# A nanobody against a Gilliamella single-stranded DNA-binding protein

An acidic surface poses an awkward chemical problem: its carboxylates are comfortable in water, and a binder that covers them has to replace the hydrogen bonds it displaces. This site, on a single-stranded DNA-binding protein from an unclassified Gilliamella, combined a glutamate-rich helix with neighbouring strands that offered hydrophobic side chains. The binder was a 121-residue nanobody.

Target sequence, possibly one domain of the protein: MKNRVNLIGRLGKDAQLIITKNDSFMLAFSVATGGNKTLWHDVVFFNEEKIEKLESFLKKGALVDIEGYLNPREYERGGNTYKTCSVVANKILILDKPKDKEQPANIEQHHEYTSSINDVTIYDDDIPF

Starting nanobody: QVQLVESGGGSVQAGGSLRLSCAASGVTSRIFIMGWFRQAPGKQREFVAAIIIKSGSTYYADSVKGRFTITRDNAKNTMYLQMDSLKPEDTAVYYCNAGAYLSPGSSEKYWGQGTQVTVSS

Predicted complex (target, then binder):
């Protein structure tokens, strides 16, 4: 069985610290890829002890190389079931630090793609891998 | 290996303020994150605030943003939660929490015993 994703792209806003069901911390953020048409990917990172090394660099405009896997999920909101897909990052490399005063052009579009992250209280930090 | 002791809880009227403290002792050099959680009777424990030790970055639950402020005194190994504009729904037992490195790729979570905060109308 194989489930592998590699992404190189930029953060549209600062990574968020999210709490799992087991009261552990994780990072959640969106990554923009593509050329003329921007594609947004929701990324989550569960390795709590590495958060300290990464969180200050996972800022708006940072260029990152992500190795991970696809995690399709369902969540409930307002009595409705929704489907989402996130990339669970196993490895994050910071390729380029965010520039001072930089504002990425597509910042407003990111909010809509990260709405499922805001409901991350259903995330389980016991990912089988 | 790490012990956490909360203090500063008590009773206050709505609109009042309290400041909680969490003193860390033991092998504190390995702590990378500290935070506050709270639990009201019959409810799930919920996140309140956290601070990343190295960067000083702070994070807050939406329900407390703008009213609560988390800080840390590095010299005293003590974390504080300043709680302003308190509401009755803030009534809970507040727990200090810390994540510390254990070994490469491994960490451990530590919890205090909790301090009661009661906000009356």
């Amino acid at each position: 069985m194989k489930n592998r994703v590699n992404l190189i792209g930029r953060l549209g806003k600062d990574a968020q610290l999210i709490i799992t069901k087991n009261d552990s911390f994780m990072l959640a953020f969106s990554v923009a890829t593509g050329g003329n048409k921007t594609l947004w990917h929701d990324v989550v990172f569960f390795n709590e002890e590495k958060i300290e090394k990464l969180e200050s660099f996972l800022k708006k405009g940072a260029l990152v190389d992500i190795e991970g896997y696809l995690n399709p999920r369902e969540y409930e909101r307002g009595g409705n079931t929704y489907k989402t897909c996130s990339v669970v990052a196993n490895k994050i490399l910071i390729l380029d630090k965010p520039k001072d005063k930089e504002q990425p052009a597509n910042i407003e579009q990111h909010h809509e793609y990260t709405s499922s992250i805001n409901d991350v209280t259903i995330y389980d930090d016991d990912i089988p891998f | 290996q790490v012990q956490l002791v909360e203090s500063g809880g008590g009773s206050v009227q709505a609109g009042g303020s309290l400041r909680l403290s969490c003193a860390a002792s033991g092998v504190t050099s390995r702590i990378f994150i500290m935070g506050w959680f709270r639990q009201a009777p019959g409810k799930q424990r919920e996140f309140v605030a956290a601070i990343i030790i190295k960067s000083g970055s702070t994070y807050y639950a939406d329900s407390v943003k703008g009213r609560f402020t988390i800080t840390r005194d590095n010299a005293k190994n003590t974390m504080y939660l300043q709680m302003d504009s308190l509401k009755p729904e803030d009534t809970a037992v507040y727990y200090c929490n810390a994540g510390a490195y254990l070994s490469p790729g491994s960490s451990e979570k530590y919890w205090g015993q909790g301090t009661q905060v009661t906000v009356s109308s």

All structures and changes in binding described here were computed, and none was measured. Numbering runs sequentially along each chain rather than following an antibody scheme, and all mutations are in the binder.

In the starting model, the nanobody's CDR loops met the target's helical glutamates E48, E49, E52 and E55. Its framework residues F37 and F47 lay against target I19 and F25, while framework R45 formed a salt bridge with target D23. Each variant was made from the current lead, initially this design, and compared with it.

## I53K

Binder I53, in CDR2, had no stable contact with the target. With lysine there, the variant ranked about level with the lead and was not kept. It could not be placed confidently on the target, and the added positive charge brought no evident benefit despite the acidic surroundings.

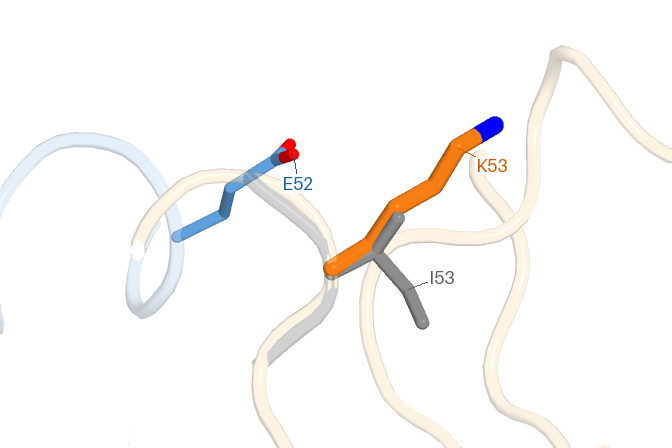
I53K is laid onto the earlier design's pose near target E52, with the old side chain gray, the new one orange and target residues blue. Dashes in these pictures mark polar contacts in a single prediction; the text counts only contacts that most of the models share.

## I52L

The neighbouring I52 rested against target E52 and E55. Its isomer leucine scored below the lead and gave no reliable pose. Since the swap preserved size and hydrophobicity, the fit may have depended on isoleucine's branching close to the backbone.

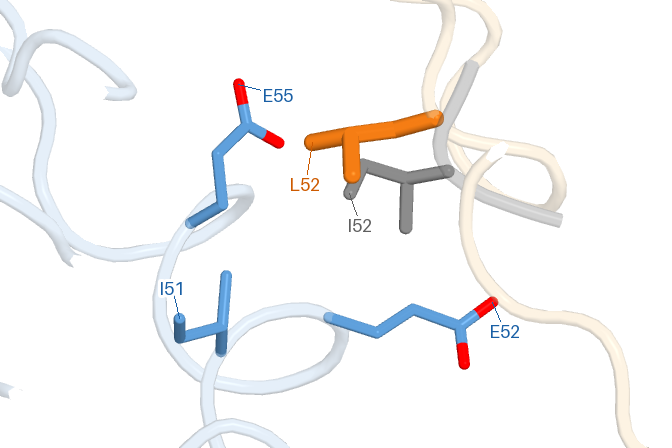
I52L is shown with target I51, E52 and E55.

## Y59F + K109T

Y59 in CDR2 lay against target L17 and hydrogen-bonded to E55, while K109 in CDR3 only grazed target D23, S24 and E48. Together, the mutations were expected to hurt binding, and the pose was uncertain. Phenylalanine lacks the hydroxyl that can donate to glutamate, and threonine gives up a positive charge, so either could have contributed.

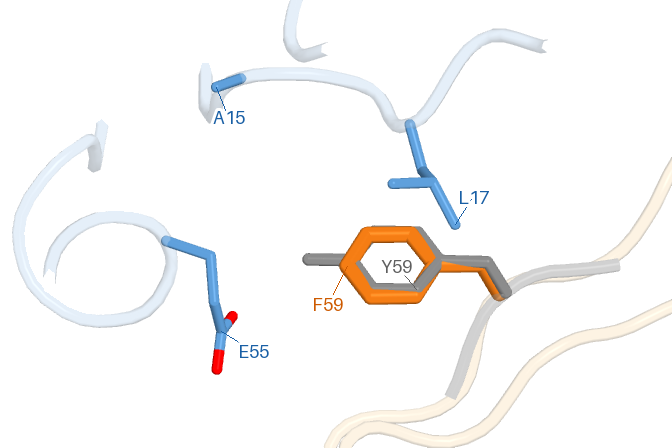
Y59F is shown with target A15, L17 and E55.

## S55A + S57R

Both CDR2 serines hydrogen-bonded to target E55. The double mutant ranked lower, with no dependable placement on the target. Alanine removed a hydroxyl, and arginine, although complementary in charge, may have been too long to replace the other. Their effects could not be separated.

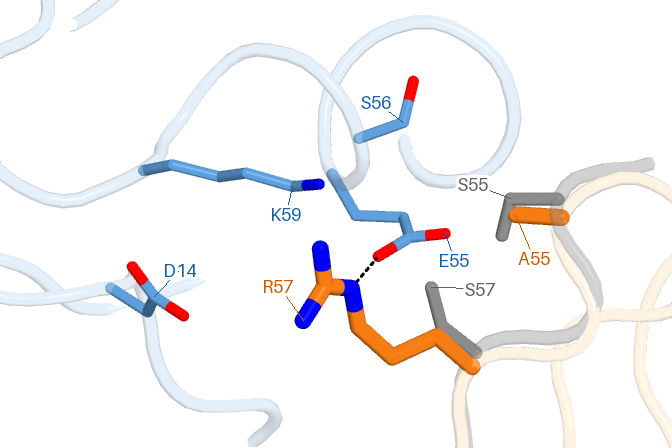
S55A + S57R is shown with target D14, E55, S56 and K59.

## I52N

Asparagine replaced the isoleucine that packed against target E52 and E55. This variant scored below the lead, and its binding mode was unresolved. An amide can donate to a carboxylate, but this position probably needed a nonpolar shape against the glutamates' methylene groups.

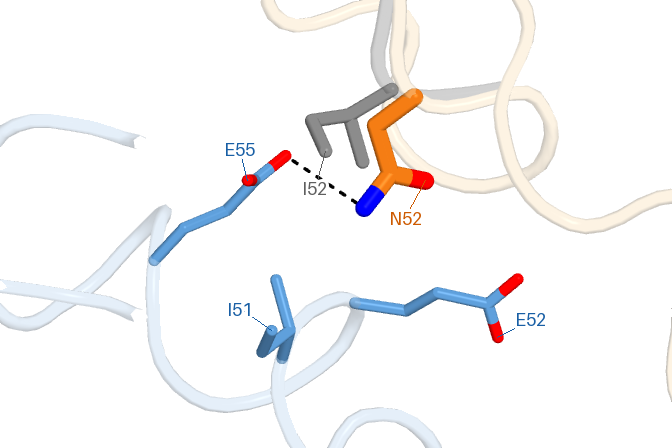
I52N appears beside target I51, E52 and E55.

## S57F

Here binder S57, a hydrogen-bond partner of target E55, became phenylalanine. The change was expected to hurt, and no convincing pose emerged. A large ring with no donor would plausibly crowd the carboxylate while leaving it less well satisfied.

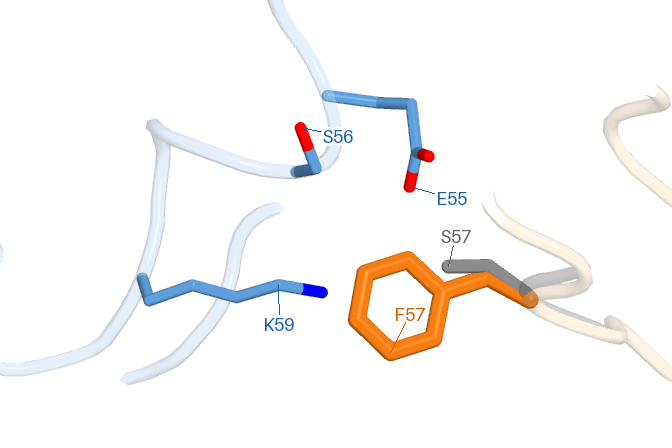
S57F is overlaid on the earlier design's pose with target E55, S56 and K59.

## S57Y

Tyrosine offered a different hydroxyl in place of the serine that bonded to target E55. It ranked lower than the lead and could not be positioned with confidence. Its hydroxyl sits much farther from the backbone, which probably prevented it from taking over the serine's bond.

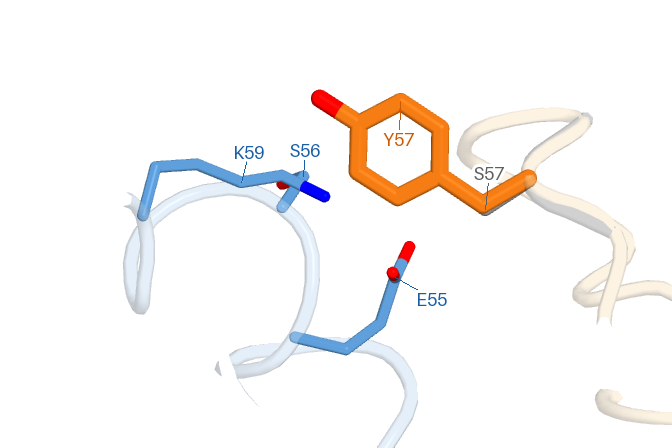
S57Y is superimposed on the earlier design's pose near target E55, S56 and K59.

## S57Y + Y59L

This pair altered binder S57 and Y59, both bonded to target E55, with Y59 also covering target L17. The variant scored below the lead and lacked a trustworthy pose. Leucine could offer packing but no hydrogen bond. Because S57Y had already ranked lower alone, the result said little about Y59L.

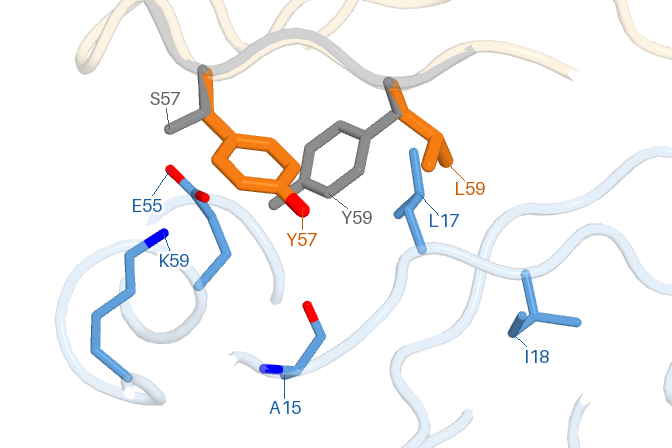
S57Y + Y59L is laid onto the earlier design's pose with target A15, L17, I18, E55 and K59.

## I33V + Y59A

I33 in CDR1 touched target F25, and binder Y59 spanned target L17 and E55. Shortening both was expected to hurt binding and left the pose in doubt. Lost packing and the missing hydroxyl were plausible causes, though neither mutation was tested alone.

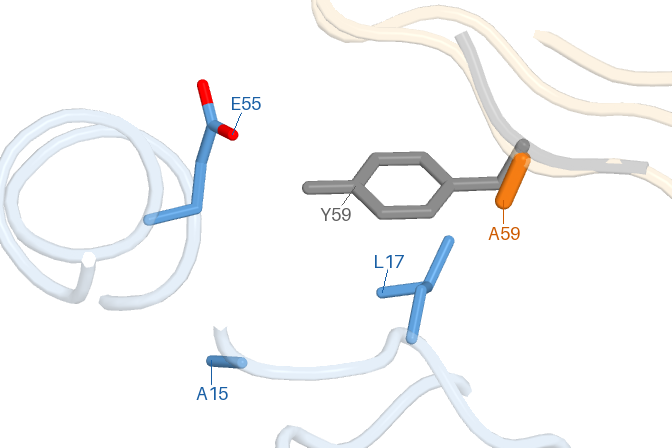
Y59A is overlaid on the earlier design's pose beside target A15, L17 and E55.

## S57K

Lysine put a positive charge where serine had hydrogen-bonded to target E55. The variant ranked lower, without a well-defined pose. Every replacement tried at binder position 57 was much larger than serine, suggesting that a short donor mattered more than opposite charge. Nearby target K59 might also have repelled a cation.

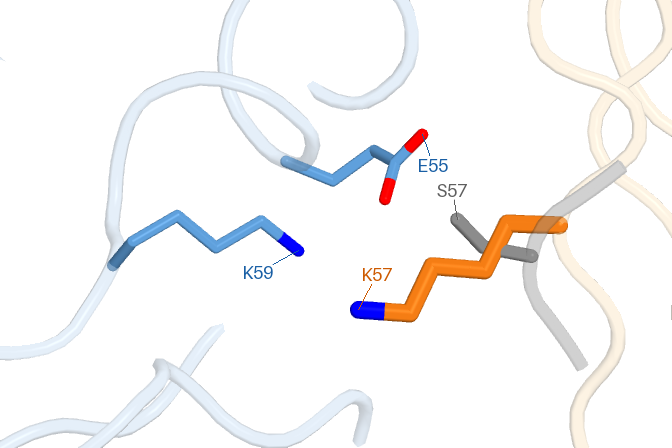
S57K is shown with target E55 and K59.

## I53K + G105D

Binder I53 had no lasting target contact, and G105 in CDR3 only brushed target E49. The combination scored above the starting design and became the current lead. Binder D105 formed a salt bridge with target K50, K53 lightly touched target E52, and the backbone of binder K54 gained a hydrogen bond to that glutamate.

An aspartate could suit this acidic helix by meeting a lysine within it. I53K alone had been neutral, which pointed toward G105D or cooperation between the two, but G105D was never tested by itself.

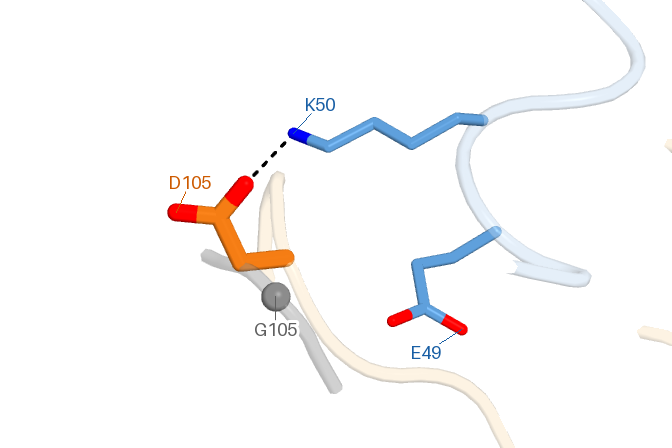
G105D is shown with target E49 and K50.

## N97V

N97, at the base of CDR3, made only glancing contact with target F25. Valine was expected to help, and this variant took over as the lead. The new side chain still scarcely reached F25, and binder A50 lost its packing against that ring, so the contacts did not explain the gain. Valine may have suited the hydrophobic surroundings or the local strand better.

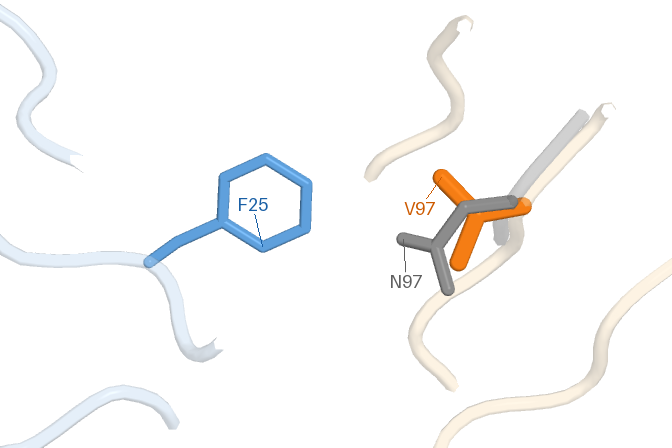
N97V appears next to target F25.

## G99L

G99 in CDR3 had no persistent contact with the target. The leucine variant ranked higher and was carried forward. L99 packed against target E48, while binder I33 gained contact with target I51. Binder Y101 and K109 also acquired hydrogen bonds to the backbones of target E49 and D23, respectively. Leucine probably filled unused space and may have steadied the loop, since glycine allows unusual backbone freedom.

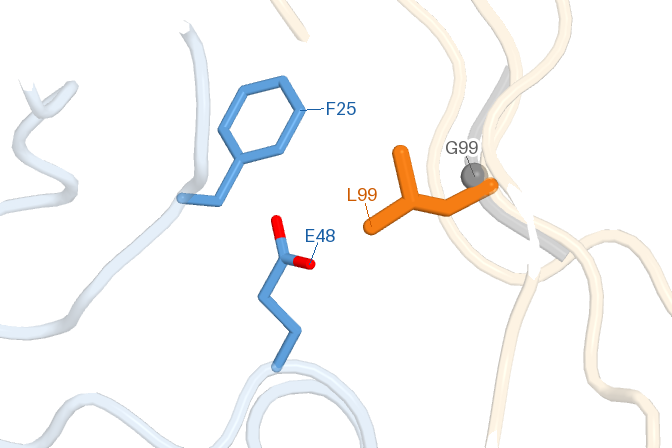
G99L is shown with target F25 and E48.

## K54L + D105L

Binder K54 lay against target E52 and bonded to it through its backbone, while D105 paired with target K50. With leucine at both positions, the variant scored about the same, and the lead stayed. L54 preserved both interactions, neither of which required a charge. L105 lost the salt bridge and merely skimmed target E49. That bridge therefore seemed dispensable here, unless one mutation had compensated for the other.

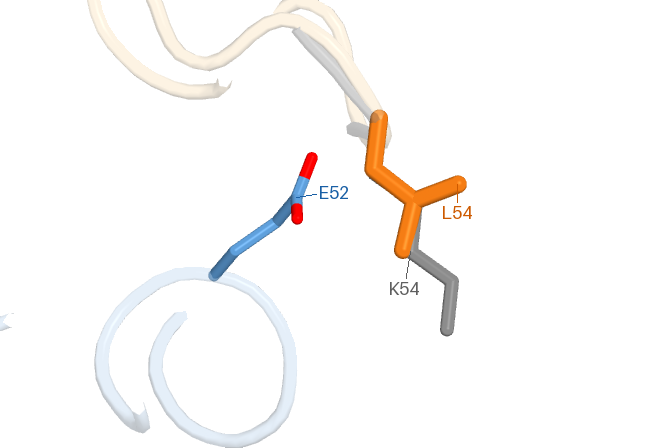
K54L is shown beside target E52.

## I52A

Alanine trimmed the CDR2 isoleucine that rested on target E52 and E55. This variant ranked far lower than the lead. A52 still touched target E55 but no longer packed against E52, and binder K54 lost its backbone bond to that glutamate.

New packing by binder I33, V97 and K109, against target L17, F25 and D23 respectively, did not compensate. Together with the leucine and asparagine results, this suggested that isoleucine's particular shape seated CDR2 on the helix.

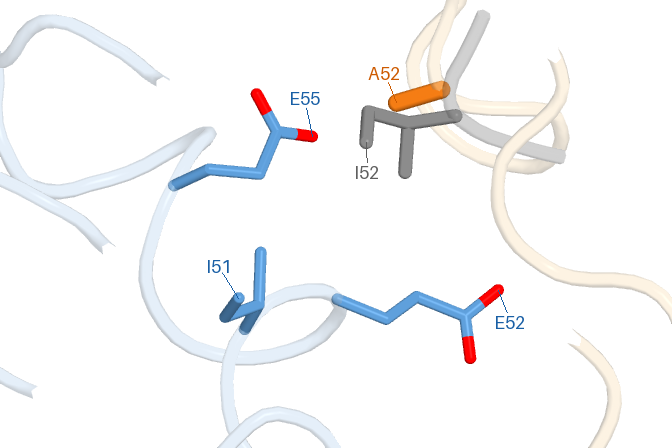
I52A is shown with target I51, E52 and E55.

## S106T

S106 in CDR3 was in marginal contact with target E49. Threonine left predicted binding essentially unchanged and was not adopted. It touched E49 just as lightly, so the extra methyl group apparently found little to pack against or disturb.

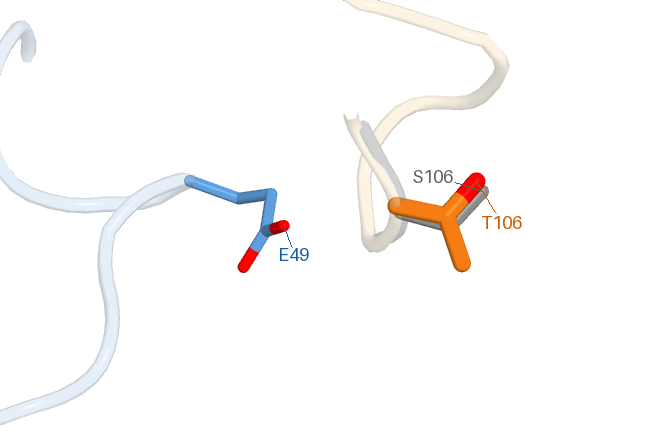
S106T appears beside target E49.

## K109R

In the current lead, binder K109 hydrogen-bonded to the backbone of target D23 and formed a salt bridge with target E48. Arginine ranked level with lysine, which was retained. R109 made both interactions, although binder W111 lost its packing against target D23. Either long, positive side chain seemed able to do the job.

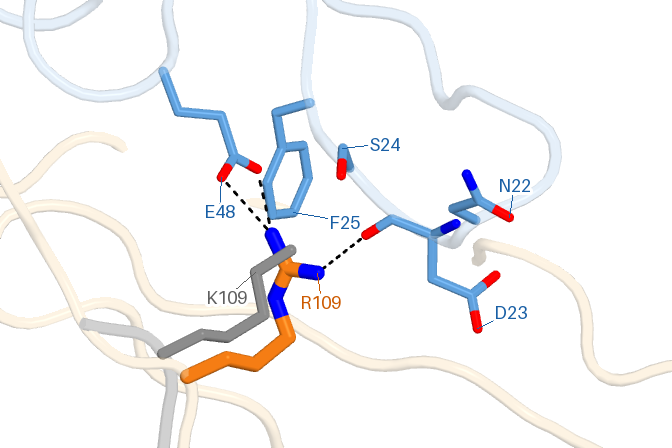
K109R is shown with target N22, D23, S24, F25 and E48.

## Y101H

Y101 in CDR3 lay against target E49 and hydrogen-bonded both to that residue's backbone and to target E52. Histidine scored below the lead and was discarded. It kept the packing but lost the hydrogen bonds, probably because the shorter side chain could not reproduce tyrosine's reach and geometry.

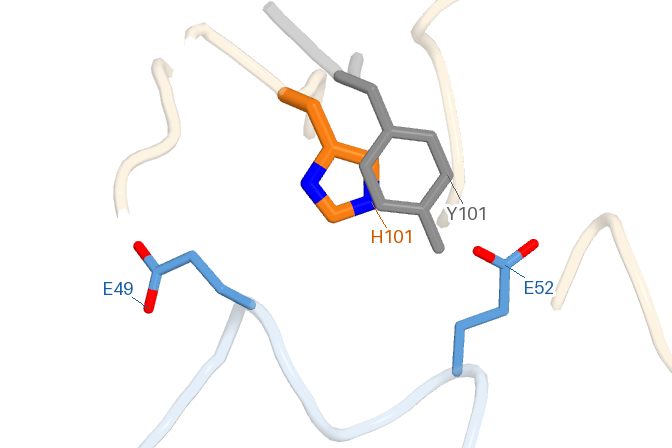
Y101H is shown with target E49 and E52.

## The resulting design

The best design carried I53K + N97V + G99L + G105D. It ranked far higher than the starting nanobody in predicted binding, although its modelled interface was only moderately confident.

Final nanobody: QVQLVESGGGSVQAGGSLRLSCAASGVTSRIFIMGWFRQAPGKQREFVAAIIKKSGSTYYADSVKGRFTITRDNAKNTMYLQMDSLKPEDTAVYYCVALAYLSPDSSEKYWGQGTQVTVSS

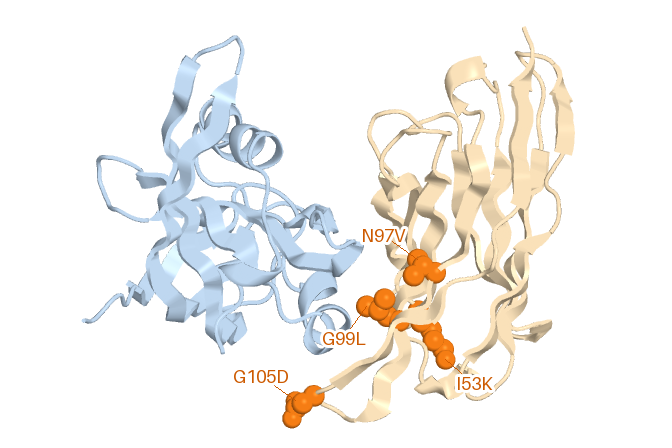
The whole final complex is shown with the target pale blue, the binder pale orange and side chains that differ from the start as orange spheres.

## What this target wants

The predictions favored close packing and well-placed hydrogen-bond donors along the acidic helix. In the binder, that meant isoleucine at 52 against target E52 and E55, tyrosine at 101 against target E49 and E52, and leucine at 99 against target E48. Binder S55, S57 and Y59 all bonded to target E55, though only S57 was tested alone.

Valine was preferred to asparagine at binder position 97, and lysine or arginine suited 109. Binder D105 paired with target K50, without proving essential. The hydrophobic contacts of binder F32, I33, F37 and F47, and the bridge from R45 to target D23, persisted in the final model but were not individually tested.

The predictions argued against reshaping or shrinking binder I52, putting bulky residues at 57, or shortening Y101. They gave no support to adding positive charge simply because the site was acidic: a side chain's size and reach appeared to matter more.